Side-chain swaps in a nanobody against a Leptospira TlpA family protein

The target was a TlpA family protein disulfide reductase from Leptospira. Its modelled binding site consisted mostly of loops, with parts of the adjoining helices and strands.

Target sequence: MNQVRNFCFLLGILTVLSFSSTVSSEEIENVPLYTLSQERKTLYNELPNLGPGDFLILNFTSSFCIPCKEEVPRLLSLVDTWTRSGRSSGKLVLWIVFLEDTRESAQAAAKDLKIGNRAEVLYDTLNTSMRRLRFSGTPTSYVVNGDRQILFKGSGYSEENWNRMLSALGAKR

Starting nanobody (VHH) sequence: QLQLVESGGGLVQAGGSMRLSCAASRNIDGYVVGWHRQAPGKQRELVAKILYTRTLYADSVKGRFTISRDNTKNTVYLQMNSLKVEDTAVYYCAADDQRPFDYYWGQGTQVTVSS

The predicted pose of the binder on its target:
């Protein structure tokens, strides 16, 4: 076994980690989620499908979340109009993640919110997302790109957070 | 700012009953309040939650546990009936005020169910 090859490999890993630490935004950790058809879906399997200028909005909610009943329809409207207002922008993907909900309660809430096919509806009954991503409740939204960079994180629904999210997306107010 | 204090835990024989209390330091009307539990070596999991009169239960406790609230005492209860050894865990009270967006936790109370 050649110790020199192992040492060079470790130095290469350290260089990558150092470069990552100089990025202006934090890298999002992976989260395992489930679709309403009970298929496992992870953030890291989706992000490579995003090209330059594409964004994912990751919205954490629950069937009990009162302010989410205002925020989610607004997010759906944003998705509906995205291609007209952002001609230099790529696609905008929306994930609505129901925390501490069953498949059935998430499905019922998604129907009540009229989400349809404008967003991917996911659930996370054990709430591993909150622990992995270190946020503290609902609603919480992230905007991420294909390089796993967090471009926006907002705790709670407010006009201030909404405007910060739009700025991260490059959308005009 | 909001403090939650759990009480009512202890040792109970399988098949027995126990009532947990979560006392809040101030009015929690409009908060989503829930009970979670963590058995040794396992992830913390939702047991039950309540907002006004709406409730949700984990499948493992449905029909055996009842969550309720008394707003005059700023207290949420978990009535646990037909207890099983698998219900042994530390039980935590949690409250989500949603505006401002904060999630508050109590320190937990141990429930031990002996066979």
């Amino acid at each position: 076994m050649n110790q020199v090859r192992n040492f060079c490999f470790l130095l290469g890993i350290l260089t990558v980690l150092s470069f990552s630490s100089t990025v202006s935004s934090e890298e999002i950790e992976n989260v395992p989620l489930y679709t309403l058809s009970q298929e496992r879906k992870t953030l890291y399997n989706e992000l490579p499908n995003l090209g330059p200028g594409d964004f994912l909005i990751l919205n954490f909610t629950s069937s009990f979340c009162i302010p989410c009943k205002e925020e989610v329809p607004r997010l759906l409207s944003l998705v509906d109009t995205w291609t007209r207002s952002g001609r230099s922008s790529g696609k905008l993907v929306l994930w609505i993640v129901f925390l501490e909900d069953t498949r059935e309660s998430a499905q019922a809430a998604a129907k009540d919110l009229k989400i349809g096919n404008r967003a991917e509806v996911l659930y996370d009954t054990l709430n591993t997302s909150m622990r992995r991503l270190r946020f503290s409740g609902t609603p919480t939204s992230y905007v991420v790109n294909g390089d796993r960079q967090i471009l926006f994180k907002g705790s709670g629904y407010s006009e201030e957070n909404w405007n910060r999210m739009l700025s991260a997306l490059g959308a005009k107010r | 700012q909001l403090q939650l204090v759990e009480s009512g835990g202890g040792l109970v024989q399988a098949g027995g009953s126990m009532r947990l209390s979560c006392a809040a330091s101030r009015n929690i009307d409009g908060y989503v309040v829930g009970w979670h539990r963590q058995a040794p070596g396992k992830q913390r999991e939702l047991v039950a939650k309540i907002l006004y009169t709406r409730t949700l239960y984990a499948d493992s406790v449905k029909g055996r546990f009842t969550i309720s609230r008394d707003n005059t005492k700023n207290t949420v209860y978990l009535q646990m009936n037909s207890l099983k050894v698998e219900d042994t865990a530390v039980y935590y009270c949690a409250a989500d005020d949603q505006r401002p967006f904060d999630y508050y936790w109590g320190q937990g109370t141990q429930v031990t169910v002996s066979s």

Residues are numbered sequentially along each chain, not by an antibody scheme. All structures and binding effects described here came from computation, not measurement.

In the starting model, binder Val32, Lys49, Leu51, Arg54 and Leu56 gathered around target Phe64. The binder's CDR3 loop reached target Cys65 to Pro67 and Ser136 to Pro139, while several binder residues met target Glu100. Each step altered the working design, meaning the best one so far.

1. Following p.Phe101Trp/p.Tyr103Trp, predicted binding was reduced. In CDR3, Phe101 had rested against target Gly137 to Pro139, Ser155 and Gly156, while binder Tyr103 hydrogen-bonded to target Glu100 and touched Met130 and Ser136. The larger rings may not have fitted, but the variant had no reliable pose and neither swap could be singled out.

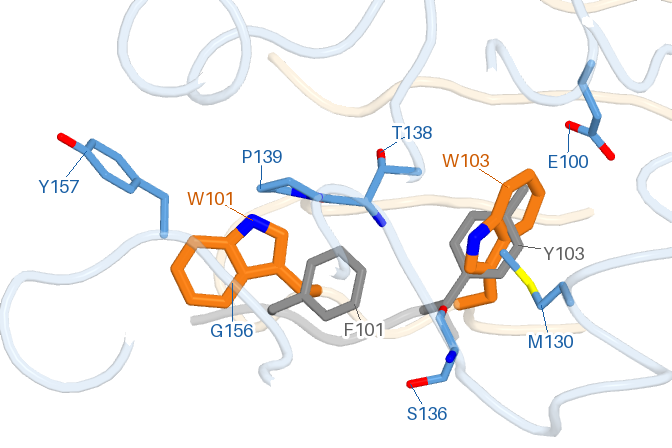
The p.Phe101Trp/p.Tyr103Trp swaps near target Glu100, Met130 and Pro139, with old side chains gray, new ones orange and target residues blue. Each close-up shows one of several predicted models, with close polar atoms joined by dashes; the discussion ignores those that don't recur across predictions.

2. When p.Leu56Lys/p.Phe101Tyr was made, predicted binding went down sharply. CDR2 Leu56 had lain against target Phe64, so one swap put a charge at a nonpolar contact, while the other added a hydroxyl to the ring beside target Pro139. No dependable pose emerged, and this pair alone could not separate the two effects.

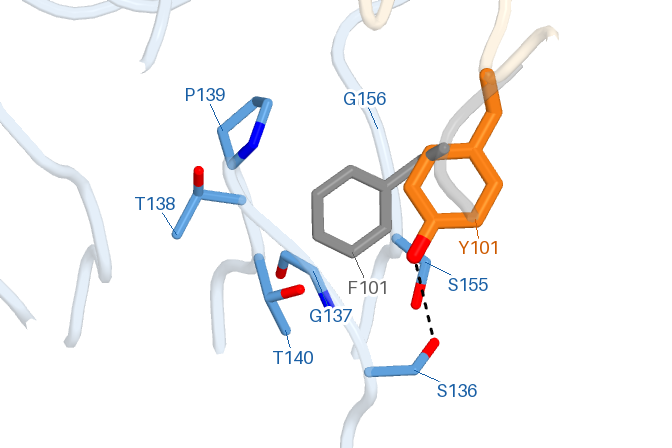
The p.Phe101Tyr swap beside target Ser136 to Thr140, Ser155 and Gly156.

3. The short version for p.Leu56Gln: likely worse binding, as computed. Glutamine is neutral but polar, and probably covered target Phe64 less well than leucine had. The variant could not be placed with confidence.

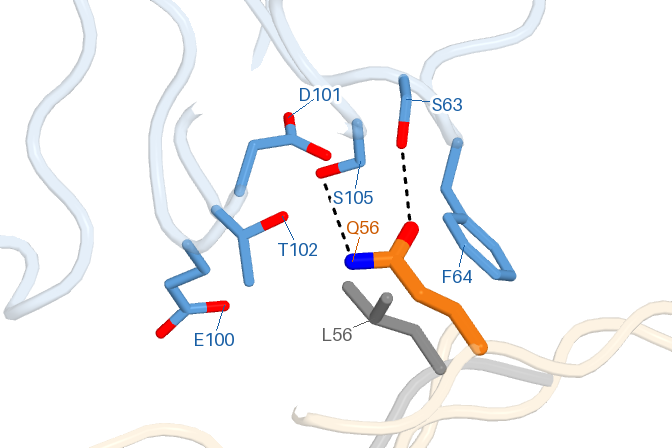
The p.Leu56Gln swap near target Phe64, Glu100 and Asp101.

4. The p.Arg54Leu swap rendered the binder less potent in predicted binding. CDR2 Arg54 had hydrogen-bonded to both the backbone and side chain of target Ser63 and leaned on Phe64. A leucine side chain cannot make those bonds, a plausible cause, although the new pose was uncertain.

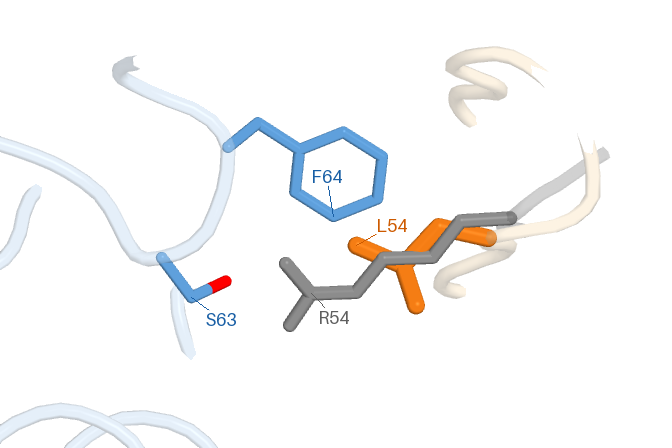
The p.Arg54Leu swap beside target Ser63 and Phe64.

5. Introducing p.Arg54Tyr/p.Asp96His gave a decline in modelled binding. Rings replaced two hydrogen-bonding side chains, Arg54 at target Ser63 and CDR3 Asp96 at target Thr138. Either could have spoiled the bonding geometry, and there was no trustworthy pose to consult.

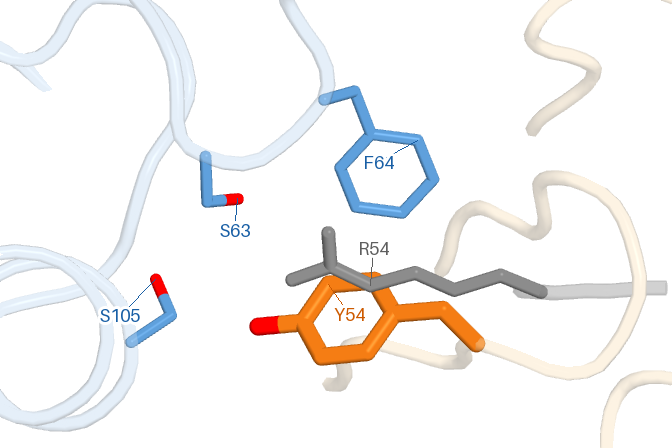
The p.Arg54Tyr swap with target Ser63, Phe64 and Ser105.

6. Predicted binding verdict for p.Arg54Leu/p.Arg99Phe: worsened. CDR3 Arg99 had touched target Pro67, and where phenylalanine sat was unresolved. Leucine at binder position 54 had already hurt alone, so this showed only that Phe99 did not rescue it.

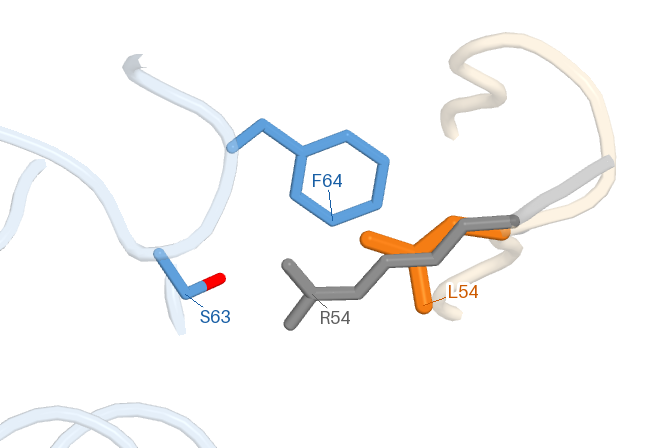
The p.Arg54Leu swap of this pair, next to target Ser63 and Phe64.

7. Following p.Arg99Tyr/p.Asp102Glu, computed binding was reduced. Tyrosine replaced the flexible arginine beside target Pro67, and glutamate lengthened a CDR3 residue that had only grazed target Ser136. With no reliable new pose, the contacts did not explain the loss.

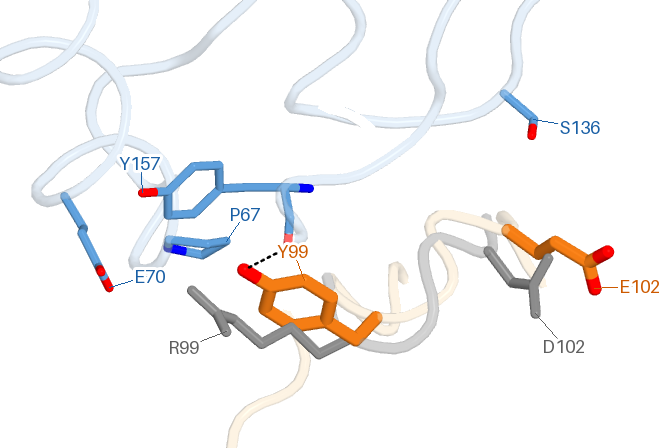
The p.Arg99Tyr/p.Asp102Glu swaps near target Pro67, Glu70, Ser136 and Tyr157.

8. When p.Leu56Lys was made alone, predicted binding fell steeply. No convincing pose remained, and this swap was enough to account for step 2, leaving the effect of binder Tyr101 unknown. Together with glutamine, it suggested that target Phe64 favored a nonpolar neighbor here and tolerated a positive charge especially poorly.

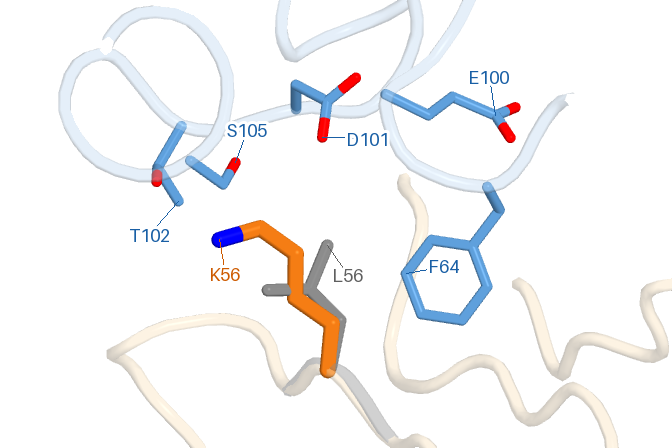
The p.Leu56Lys variant laid onto the earlier design's pose, near target Phe64, Glu100 and Asp101.

9. The short version for p.Arg54Lys: better predicted binding. Lysine kept the hydrogen bond to the target Ser63 backbone and the contact with Phe64, but not the bond to the serine side chain. Binder Tyr103 also lost its packing against target Met130. A long, positive hydrogen-bond donor seemed to suit the position, though these contacts did not explain the gain. The variant became the working design.

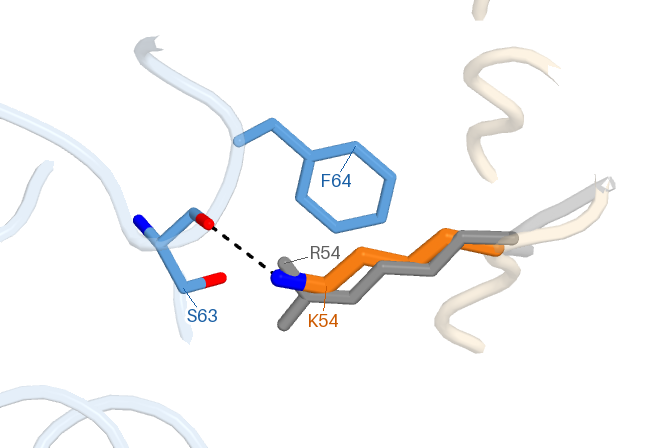
The p.Arg54Lys swap beside target Ser63 and Phe64.

10. The p.Val32Tyr/p.Tyr103Phe pair rendered the binder far less potent in modelled binding. CDR1 Val32 had sat against target Phe64, whereas binder Tyr103 by then only brushed target Glu100 and Ser136. A bulky tyrosine might have crowded target Phe64, but the pose was uncertain and the hydroxyl lost at binder position 103 could also have mattered.

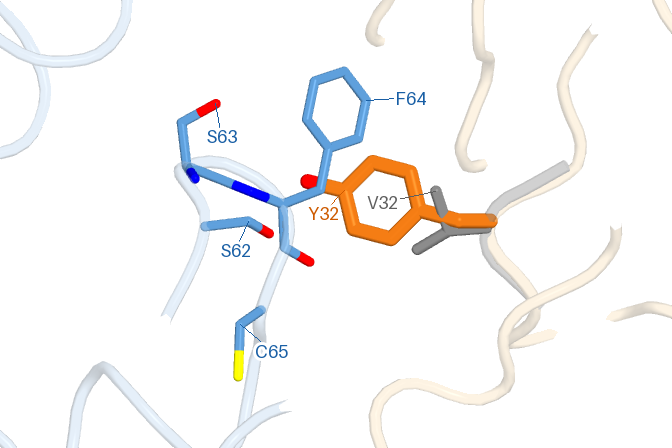
The p.Val32Tyr swap, with the variant laid onto the earlier design's pose, near target Ser62 to Cys65.

11. Introducing p.Pro100Gly brought a large improvement in predicted binding. CDR3 Pro100 had made no lasting target contact, whereas glycine formed a backbone-to-backbone hydrogen bond with target Thr138. Binder Asp96 picked up a bond to that threonine too, and binder Tyr103 regained target Met130 and paired its backbone with that of Ser136. Binder His36 lost its bond to target Glu100, and binder Phe101 a contact with target Ser136. Glycine's flexibility and free backbone NH probably let CDR3 settle along the target loop. The swap was carried forward.

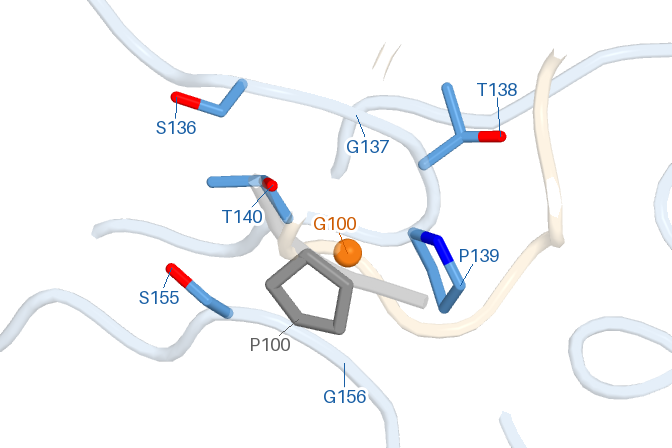
The p.Pro100Gly swap alongside target Ser136 to Thr140, Ser155 and Gly156.

12. Predicted binding verdict for p.Lys54Arg: about steady. Both residues bonded to the target Ser63 backbone and touched Phe64, and binder Tyr103 added a contact with target Gly137. Lysine's earlier advantage therefore seemed to depend on the rest of the binder. The working design kept Lys54.

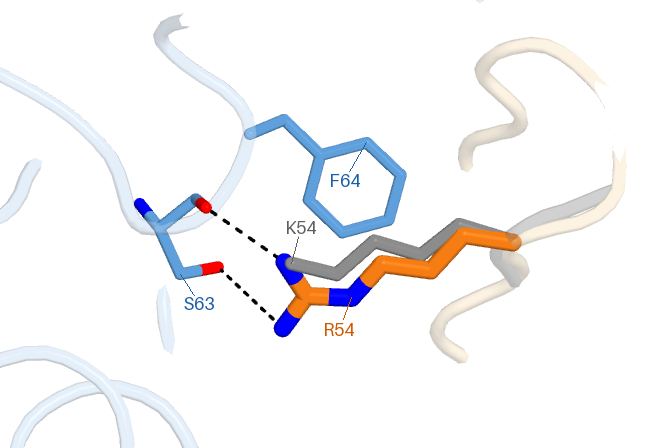
The p.Lys54Arg swap beside target Ser63 and Phe64.

13. Following p.Gly100Ile, computed binding was greatly reduced. The backbone bond to target Thr138 vanished, as did the bonds from binder Tyr103 to target Glu100 and Ser136. Contacts gained by binder His36 and Gln98 did not compensate. Isoleucine has a backbone NH, unlike proline, so glycine's advantage over both probably lay in its small size and freedom to bend.

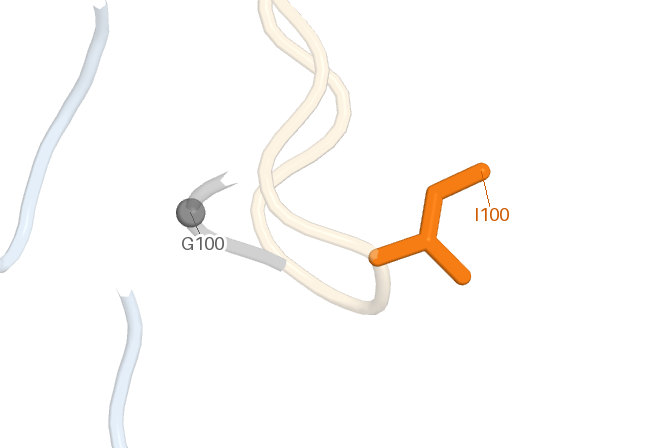
The p.Gly100Ile swap, with the old binder laid onto the new pose and no target residue near enough to draw.

14. When p.Phe101Ile/p.Asp102Arg was made, predicted binding went up. Binder Phe101 had been resting on target Ser155, while isoleucine merely skimmed Ser136. Binder Arg102 kept the backbone bond to target Ser136 that aspartate had made. New hydrogen bonds joined the binder's framework Gln43 to target Arg131, and binder Asp96 to the target Thr138 backbone. The gain may thus have come from a shift in seating, with neither swap individually credited. Both entered the working design.

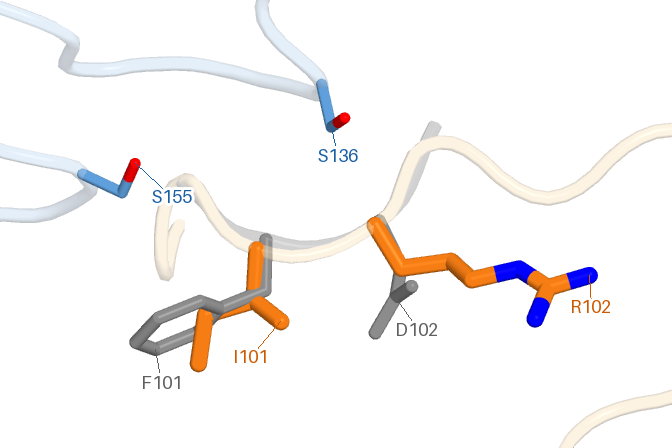
The p.Phe101Ile/p.Asp102Arg swaps near target Ser136 and Ser155.

15. The short version for p.Gln98Trp: much worse expected binding. CDR3 Gln98 had hydrogen-bonded to the target Ile66 backbone and lain against Pro67, but tryptophan scarcely reached either. Binder Asp96 lost both bonds to target Thr138, and binder Arg99 its backbone bond to target Gly156, suggesting that the bulky ring unsettled the loop.

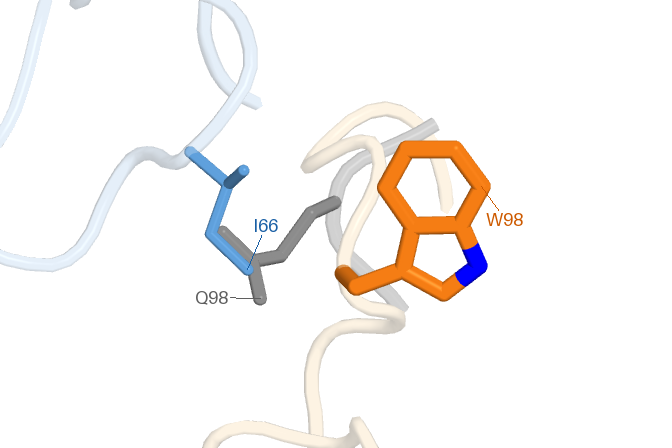
The p.Gln98Trp swap near target Ile66, with the old binder laid onto the new pose.

16. The p.Gln98Thr swap rendered the binder far less potent in predicted binding. Threonine touched target Cys65 instead of Ile66 and Pro67. Bonds from binder Asp96 and Arg99 to the target backbone at Thr138 and Gly156 disappeared again. Since a larger and a smaller residue both fared badly, glutamine's reach and amide group probably mattered together.

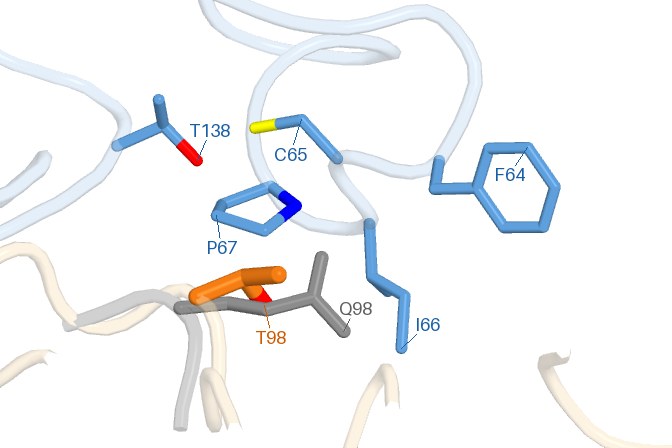
The p.Gln98Thr swap with target Phe64 to Pro67 and Thr138.

The best design was that of step 14, carrying p.Arg54Lys/p.Pro100Gly/p.Phe101Ile/p.Asp102Arg. It was predicted to bind far better than the start, with a confidently modelled interface.

Final sequence: QLQLVESGGGLVQAGGSMRLSCAASRNIDGYVVGWHRQAPGKQRELVAKILYTKTLYADSVKGRFTISRDNTKNTVYLQMNSLKVEDTAVYYCAADDQRGIRYYWGQGTQVTVSS

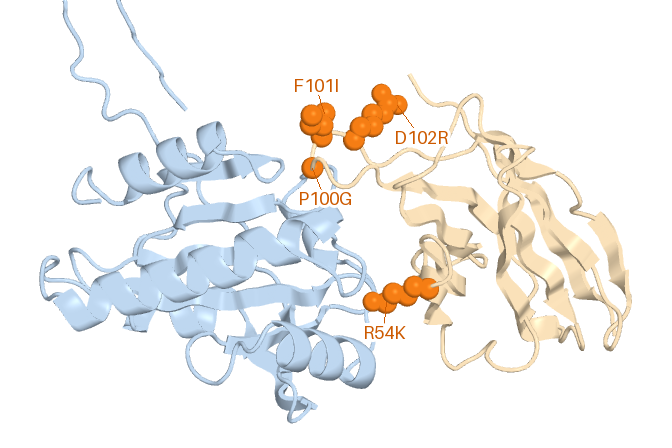
The whole final complex, with the target pale blue, the binder pale orange and side chains that differ from the start as orange spheres.

The predictions favored a largely nonpolar rim around target Phe64, formed by binder Val32, Leu51 and Leu56 along with Lys49. Binder position 54 suited a long hydrogen-bond donor, lysine or arginine, reaching the target Ser63 backbone.

In CDR3, they favored Gln98 for the target Ile66 backbone and Gly100 for backbone pairing with target Thr138. Binder Asp96, Arg99, Arg102 and Tyr103 extended the hydrogen-bond network, largely through backbone atoms, although Ile101 and Arg102 were supported only as a pair. The predictions argued against glutamine or lysine at binder position 56, leucine at 54, tryptophan or threonine at 98, and proline or isoleucine at 100. Every variant given a new aromatic side chain also fared worse, though most carried a second swap that clouded the cause.